# Shaping a helical minibinder against ribosomal protein bS16

The site on small ribosomal subunit protein bS16, from unclassified Elusimicrobiota, posed a mixed chemical problem. Aromatic and aliphatic side chains lay beside arginines, hydroxyl groups and exposed backbone, so a binder had to cover nonpolar surface while accommodating polar groups that would otherwise face water. All structures and effects on binding described here were computed by a predictive model, not measured.

Target sequence: MVRIRFQREGKPGQAYYRLVAVDRRAKRDGRPIEVIGYYNPRLEKEKLKLDEARLTYWRSQGALPSDTVKNLLVESGIWKPTK

Starting binder, 69 residues: SPADDALDGLLAFIQSVVRRGPDPRLARRIIERASREFERNRPRYSRSMALLGADVLENAFEAVDARLQ

Predicted starting complex, target first:
């Protein structure tokens, strides 16, 4: 079973988040099947970089997004830049 | 924002407890306390950080619970 979730990376104050497809059974070793995007909450613009084709592919294969992914990325896939 | 910075520090601490904690029962209690602090302060966080923090906490509970089985 594949899940789509964020993984926090980096040091305190320099954190960023990888958007990953990961096998639920393999989560203990932390290696994702694929990194499909990045999110950096500290940037002013373009906080989210996402390969939408890969997200669509994994969703078509039945991958389950976390609640955070649902709220942040599904909505942000149609988000307008606000600046 | 100072609140978002404090949350990021809390998340880094949670990850270290999961990775380096020798006793999963103690780790779970620590993460439970951190979860309560997160929820208490949730209105102070930016929306994006609150969402990311929730994901980090969920993953931390899953990792620790796997060690308890």
């Amino acid at each position: 079973m594949v899940r789509i979730r964020f993984q926090r990376e980096g040091k305190p104050g320099q954190a960023y988040y990888r958007l990953v497809a990961v096998d639920r059974r393999a989560k203990r070793d932390g290696r994702p099947i694929e990194v499909i995007g990045y999110y950096n909450p500290r940037l002013e613009k373009e906080k989210l970089k996402l390969d939408e084709a890969r997200l669509t592919y994994w969703r078509s294969q039945g991958a389950l997004p976390s609640d955070t992914v649902k709220n942040l990325l599904v909505e942000s896939g149609i988000w307008k830049p606000t600046k | 924002s100072p609140a978002d910075d404090a949350l990021d520090g809390l998340l880094a601490f949670i990850q270290s407890v999961v990775r380096r904690g020798p006793d999963p029962r103690l780790a779970r209690r620590i993460i439970e306390r951190a979860s309560r602090e997160f929820e208490r302060n949730r209105p102070r966080y930016s929306r994006s950080m609150a969402l990311l923090g929730a994901d980090v906490l969920e993953n931390a509970f899953e990792a620790v619970d796997a060690r308890l089985q």

The binder met the target with helices 1 and 3. Each design introduced mutations into the best binder so far, called the parent sequence.

## Helix 3 and the aromatic patch

The first design combined M49F and L52V in helix 3. Binder M49 had rested on target P41, and L52 on target F6, Y17, Y39, P41 and L72. The pair was inferior by the score. F49 added target R42, but V52 kept only the tyrosines, and the binder's L51 backbone lost its hydrogen bond to target T68. Valine probably filled the patch too poorly, although its effect was not isolated.

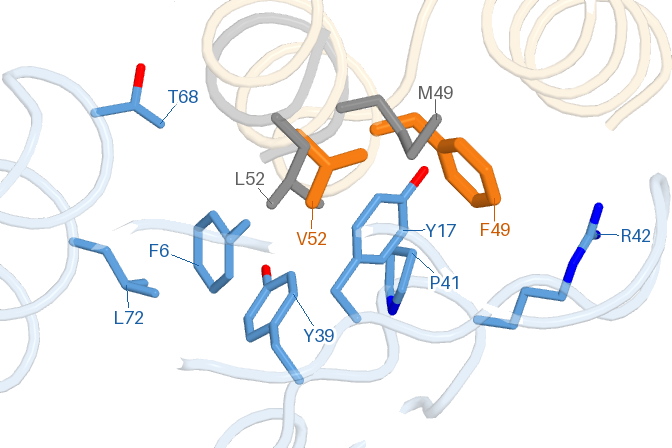
L52V and M49F near target F6, Y17, Y39 and P41, with old side chains gray, new ones orange and target residues blue. The close-ups each come from a single predicted structure, whose polar contacts are dashed; the text counts only contacts that most of the models share.

L52A changed only the leucine on that patch. By the score, it was far inferior to the parent sequence. A52 reached just target Y17, and binder L51 again lost its bond to target T68. New hydrogen bonds elsewhere apparently could not replace the buried nonpolar surface.

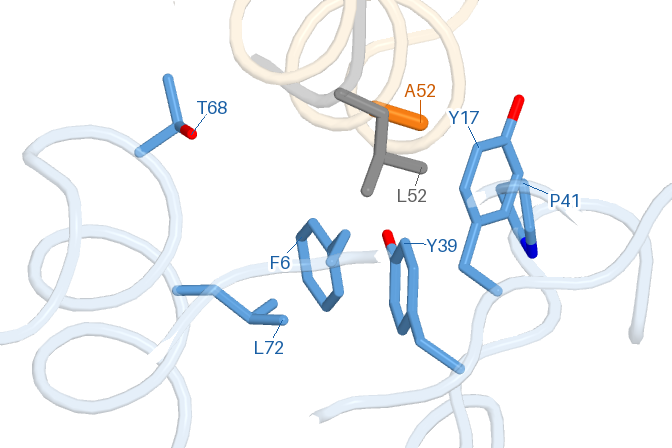
L52A among target F6, Y17, Y39, P41 and L72.

## Polar contacts along helices 1 and 3

Next came A12T with D55F. Binder A12, in helix 1, had touched target P12, while D55, in helix 3, had hydrogen-bonded to target S66 and the F6 backbone and leaned on T68. This design was far inferior by the score, and no reliable binding pose emerged. Phenylalanine's side chain cannot make those bonds, a plausible cause, though A12T may have contributed.

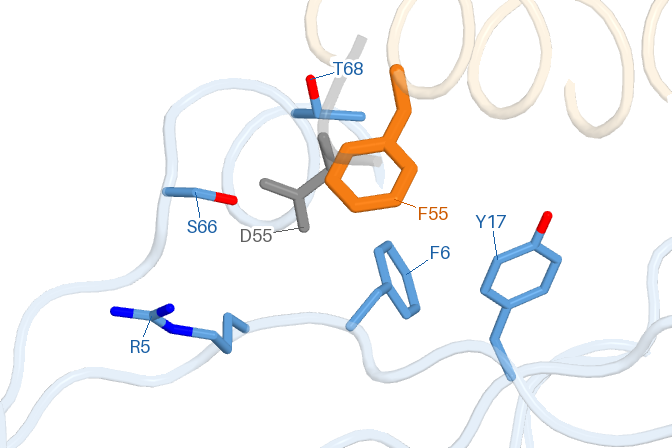
D55F beside target R5, F6, S66 and T68.

D8W and L51N altered both helices. Binder D8 had formed a salt bridge with target R8 and a hydrogen bond to the G13 backbone; binder L51 had lain against target T68, N71 and L72. The score rated the result far inferior, and the binder could not be placed with confidence. Losing the charge pair, the nonpolar cover or both could have been responsible.

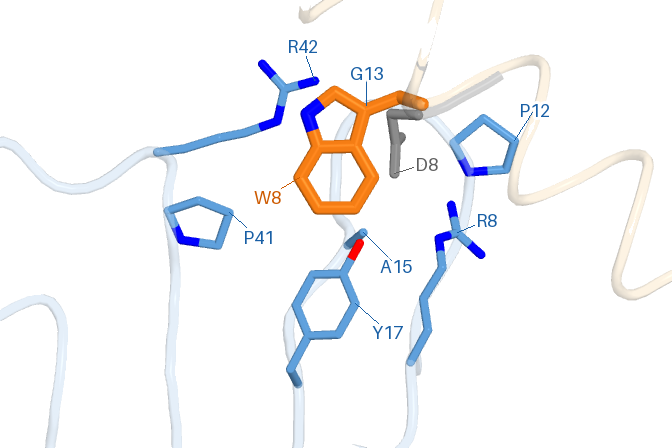
D8W laid onto the parent's pose, near target R8, P12 and G13.

V56T changed a helix 3 valine that had only grazed target R8 and Y17. It proved superior by the score and became the parent sequence. T56 settled against target R8. Threonine is close to valine in shape, and its hydroxyl may have suited the charged neighborhood better, though no new hydrogen bond was seen.

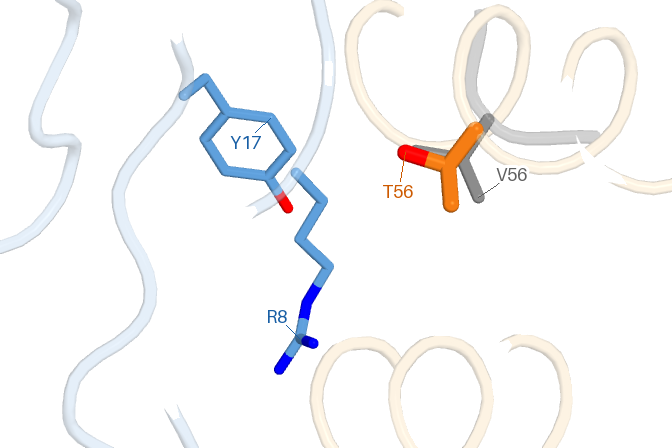
V56T beside target R8 and Y17.

D5Y was paired with L51Y. Binder D5, in helix 1, had made a salt bridge with target R42, and L51 had covered the target helix around L72. Far inferior by the score, the design yielded no dependable pose. The cause may have been the missing charge or a ring too large for the leucine's space.

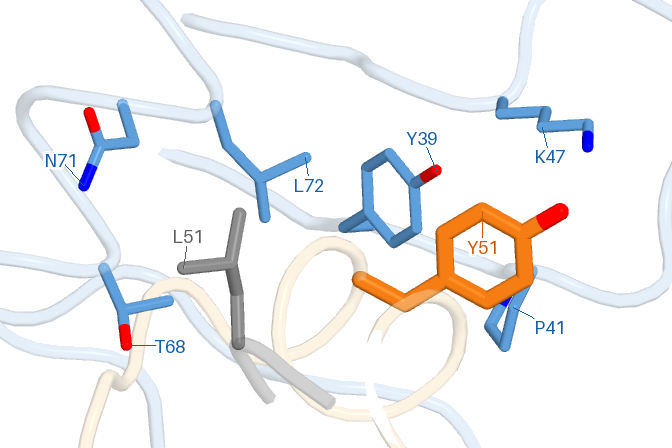
L51Y laid onto the parent's pose, near target T68, N71 and L72.

Q15N shortened a helix 1 glutamine that had lain along target R8, hydrogen-bonding to both its backbone and its side chain. The mutant was far inferior by the score, with its placement uncertain. Because the amide was retained, reach probably mattered.

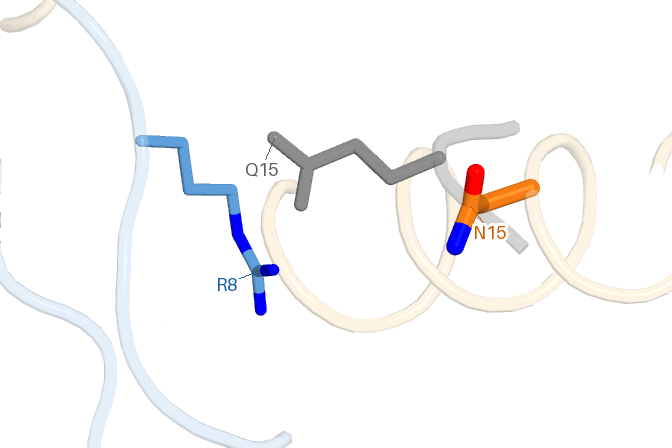
Q15N laid onto the parent's pose, beside target R8.

Another design joined D8E to A54S. Binder D8 had linked target R8 and G13, whereas A54, in helix 3, had scarcely met target T68. The combination came out far inferior by the score and lacked a trustworthy pose. Glutamate's extra length may have misplaced the charge, or serine may have weakened the helix.

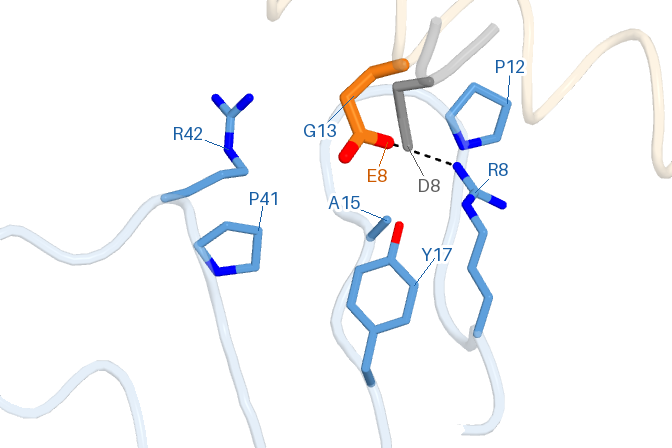
D8E near target R8, G13 and R42.

S48E and N59D added acids to helix 3. Binder S48 had brushed target Y39 and L72, and N59 had engaged target R5 and hydrogen-bonded to the F6 backbone. By the score this was far inferior, and the model found no convincing complex. Aspartate lacks asparagine's side-chain hydrogen-bond donor, and glutamate brought charge near nonpolar surface; either could have outweighed attraction to the target's arginines.

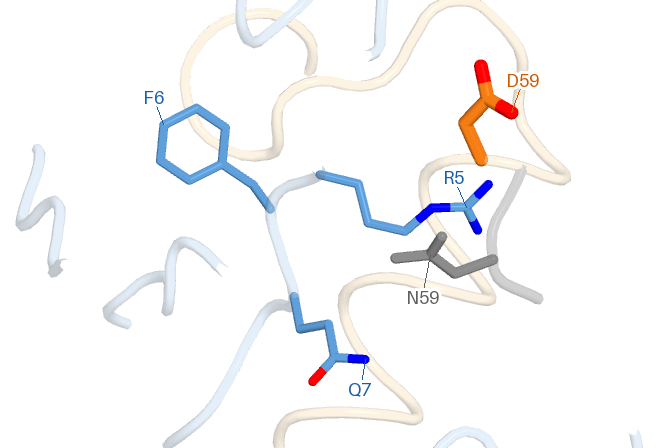
N59D laid onto the parent's pose, beside target R5, F6 and Q7.

L11F was tried with S48A. Binder L11, in helix 1, had pressed on target R8, while S48 sat at the fringe of target Y39 and L72. The outcome was far inferior by the score, with the binding mode unresolved. Crowding by the new ring was one possibility, loss of the serine hydroxyl another.

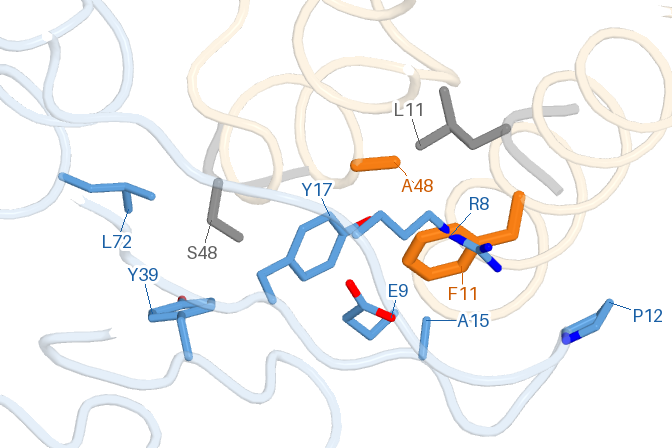
L11F and S48A laid onto the parent's pose, near target R8, Y17, Y39 and L72.

## The target's strand edge and the surrounding rim

A54T and D55E changed neighbors in helix 3. Binder A54 had lightly touched target T68, and D55 had hydrogen-bonded to target S66, T68 and the F6 backbone. The score judged this design superior, and both mutations were carried forward. T54 remained marginal. E55 kept the bonds to target F6 and S66, gave up the one to T68, and lay against R5, F6 and T68, while binder L51 stopped packing against target T68. The longer side chain plausibly fitted the strand more closely, though neither mutation was tested alone.

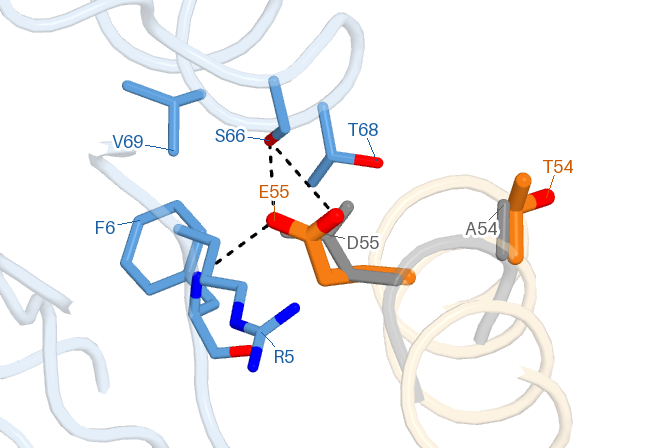
D55E and A54T near target R5, F6, S66 and T68.

L11M and R47I followed. Binder L11 had rested on target R8, and R47, in helix 3, had formed a salt bridge with target E75. Against the parent sequence, the pair was inferior by the score. Both new residues made only glancing contact with those partners, and binder T56 slipped off target R8. Looser packing and the lost charge pair probably shared the cost.

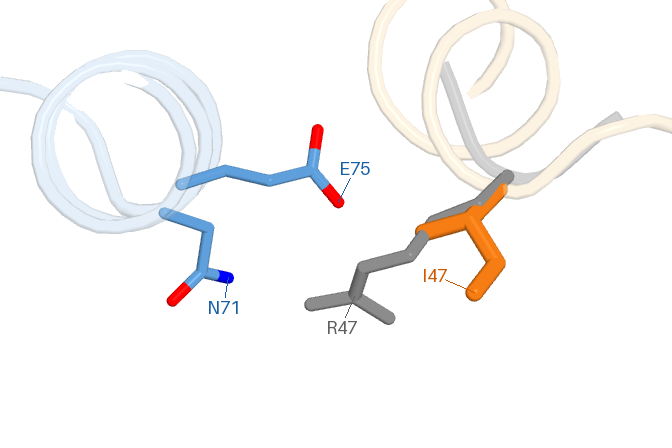
R47I beside target N71 and E75.

L52G and E55A replaced the binder's leucine on the aromatic patch and its glutamate bonded to target F6 and S66. This design was far inferior by the score. G52 offered only a backbone hydrogen bond to target Y17, and A55 touched target F6 and T68 without hydrogen bonding. Binder L51 also lost its bond to target T68. These losses likely explained the drop, perhaps compounded by glycine's low helix propensity.

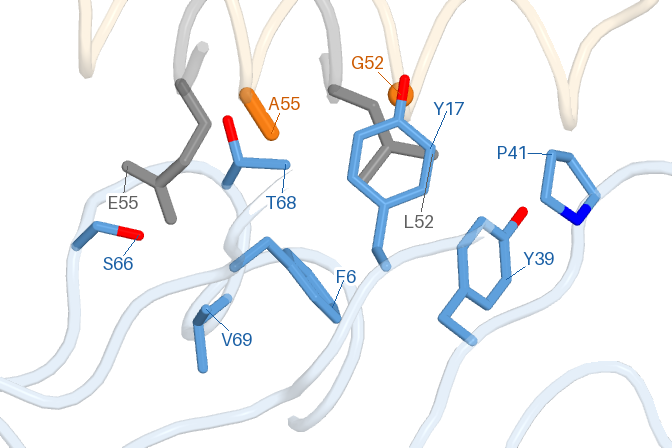
E55A and L52G among target F6, Y17, Y39 and S66.

A34K accompanied E55Q. Binder A34, in helix 2, had no lasting target contact, while E55 had spanned target R5, F6, S66 and T68. Superior by the score, this became the parent sequence. K34 likewise found no steady partner, and Q55 reproduced the glutamate's interactions, so the contacts did not explain the gain. They did suggest that position 55 needed no negative charge.

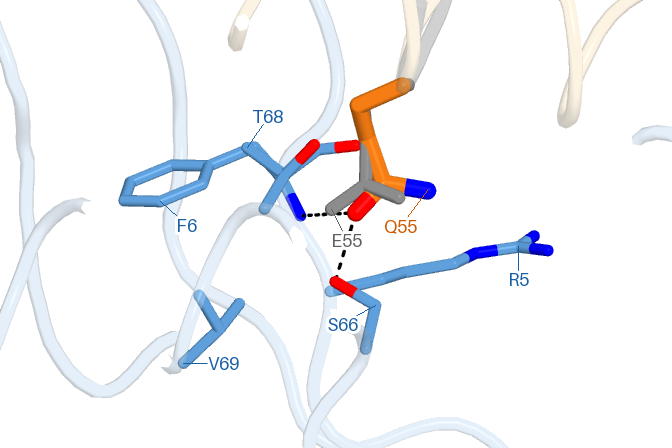
E55Q beside target R5, F6, S66 and T68.

Q15Y put a ring in place of the glutamine hydrogen-bonded to target R8. The score placed it as far inferior. Y15 hardly reached target R8, and binder L11 lost its packing there too. Together with Q15N, this suggested a need for both glutamine's length and its amide.

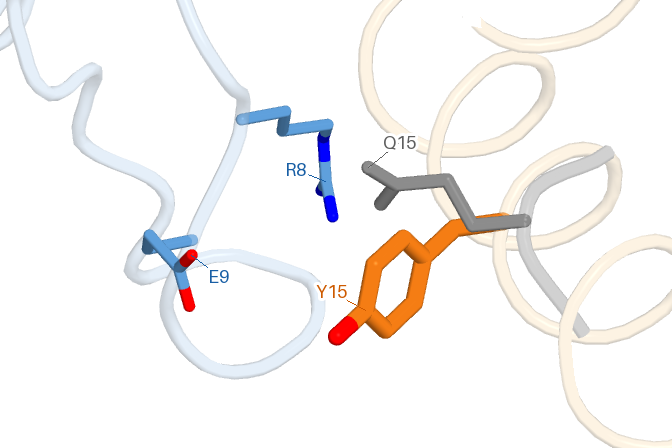
Q15Y near target R8 and E9.

A66N altered a residue near the end of helix 3 that had skimmed target R28. It was essentially level by the score, and the parent sequence was retained. N66 made no persistent contact, although binder S48 now rested on target Y39. The position probably lay too far out to matter much.

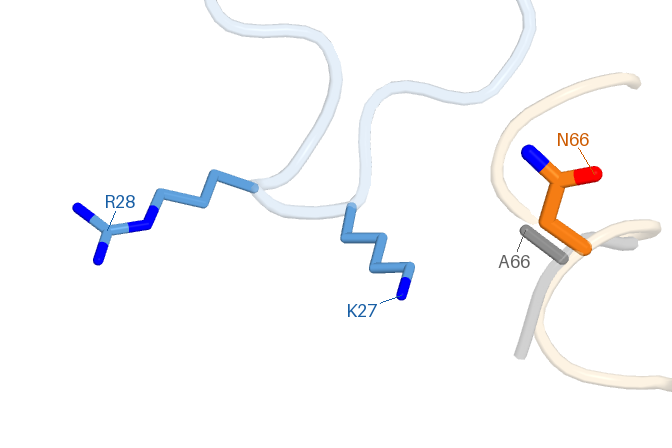
A66N near target K27 and R28.

Q55M replaced the glutamine that had lain against target R5, F6 and T68 and hydrogen-bonded to F6 and S66. It was far inferior by the score and gave no reliable pose. Methionine has similar length but hydrogen-bonds poorly, which implicated the polar tip shared by aspartate, glutamate and glutamine.

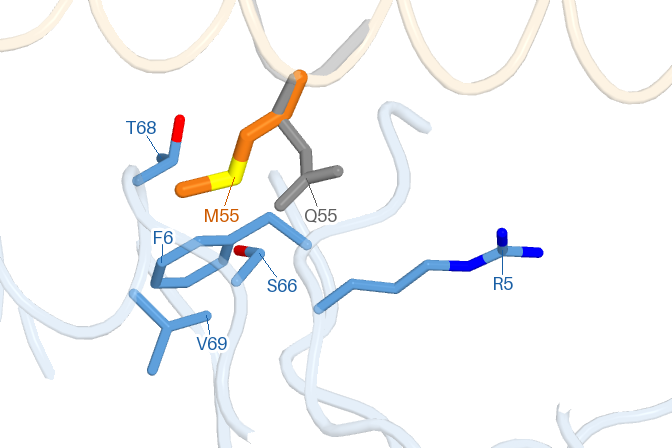
Q55M laid onto the parent's pose, near target R5, F6, S66 and T68.

## The whole interface

The best design carried A34K, A54T, D55Q and V56T. It was far superior to the starting binder by the score, and its interface was predicted with confidence.

Final sequence: SPADDALDGLLAFIQSVVRRGPDPRLARRIIERKSREFERNRPRYSRSMALLGTQTLENAFEAVDARLQ

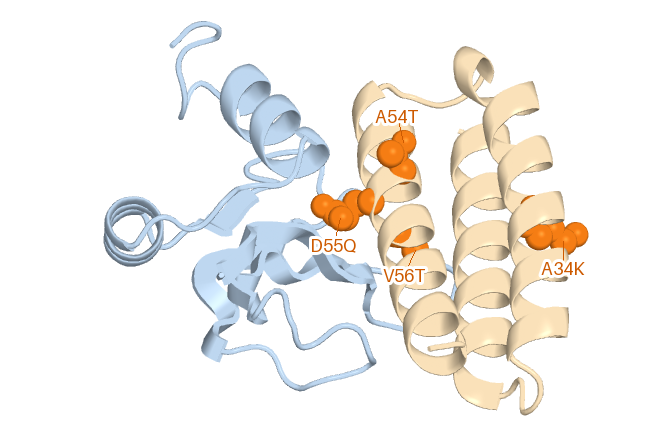
The final complex, with the target pale blue, the binder pale orange and side chains that differ from the start as orange spheres.

On binder helix 3, the predictions favored leucine at 52 to cover target F6, Y17, Y39 and L72, and a long hydrogen-bonding side chain at 55, glutamine in the best design, to reach target S66 and the F6 backbone. Around target R8, they favored glutamine at binder position 15 and threonine at 56. Binder D8, L11, R47, L51 and N59 also appeared worth keeping, supplying charge pairs, aliphatic packing and a backbone hydrogen bond, although that evidence came only from paired mutations.

The predictions disfavored shrinking position 52, removing the polar tip at 55, and shortening or enlarging 15. Every design that added an aromatic ring at the interface also fared worse. Modelled binding was best with aliphatic cover on the target's aromatic patch and polar side chains of suitable reach along its exposed backbone.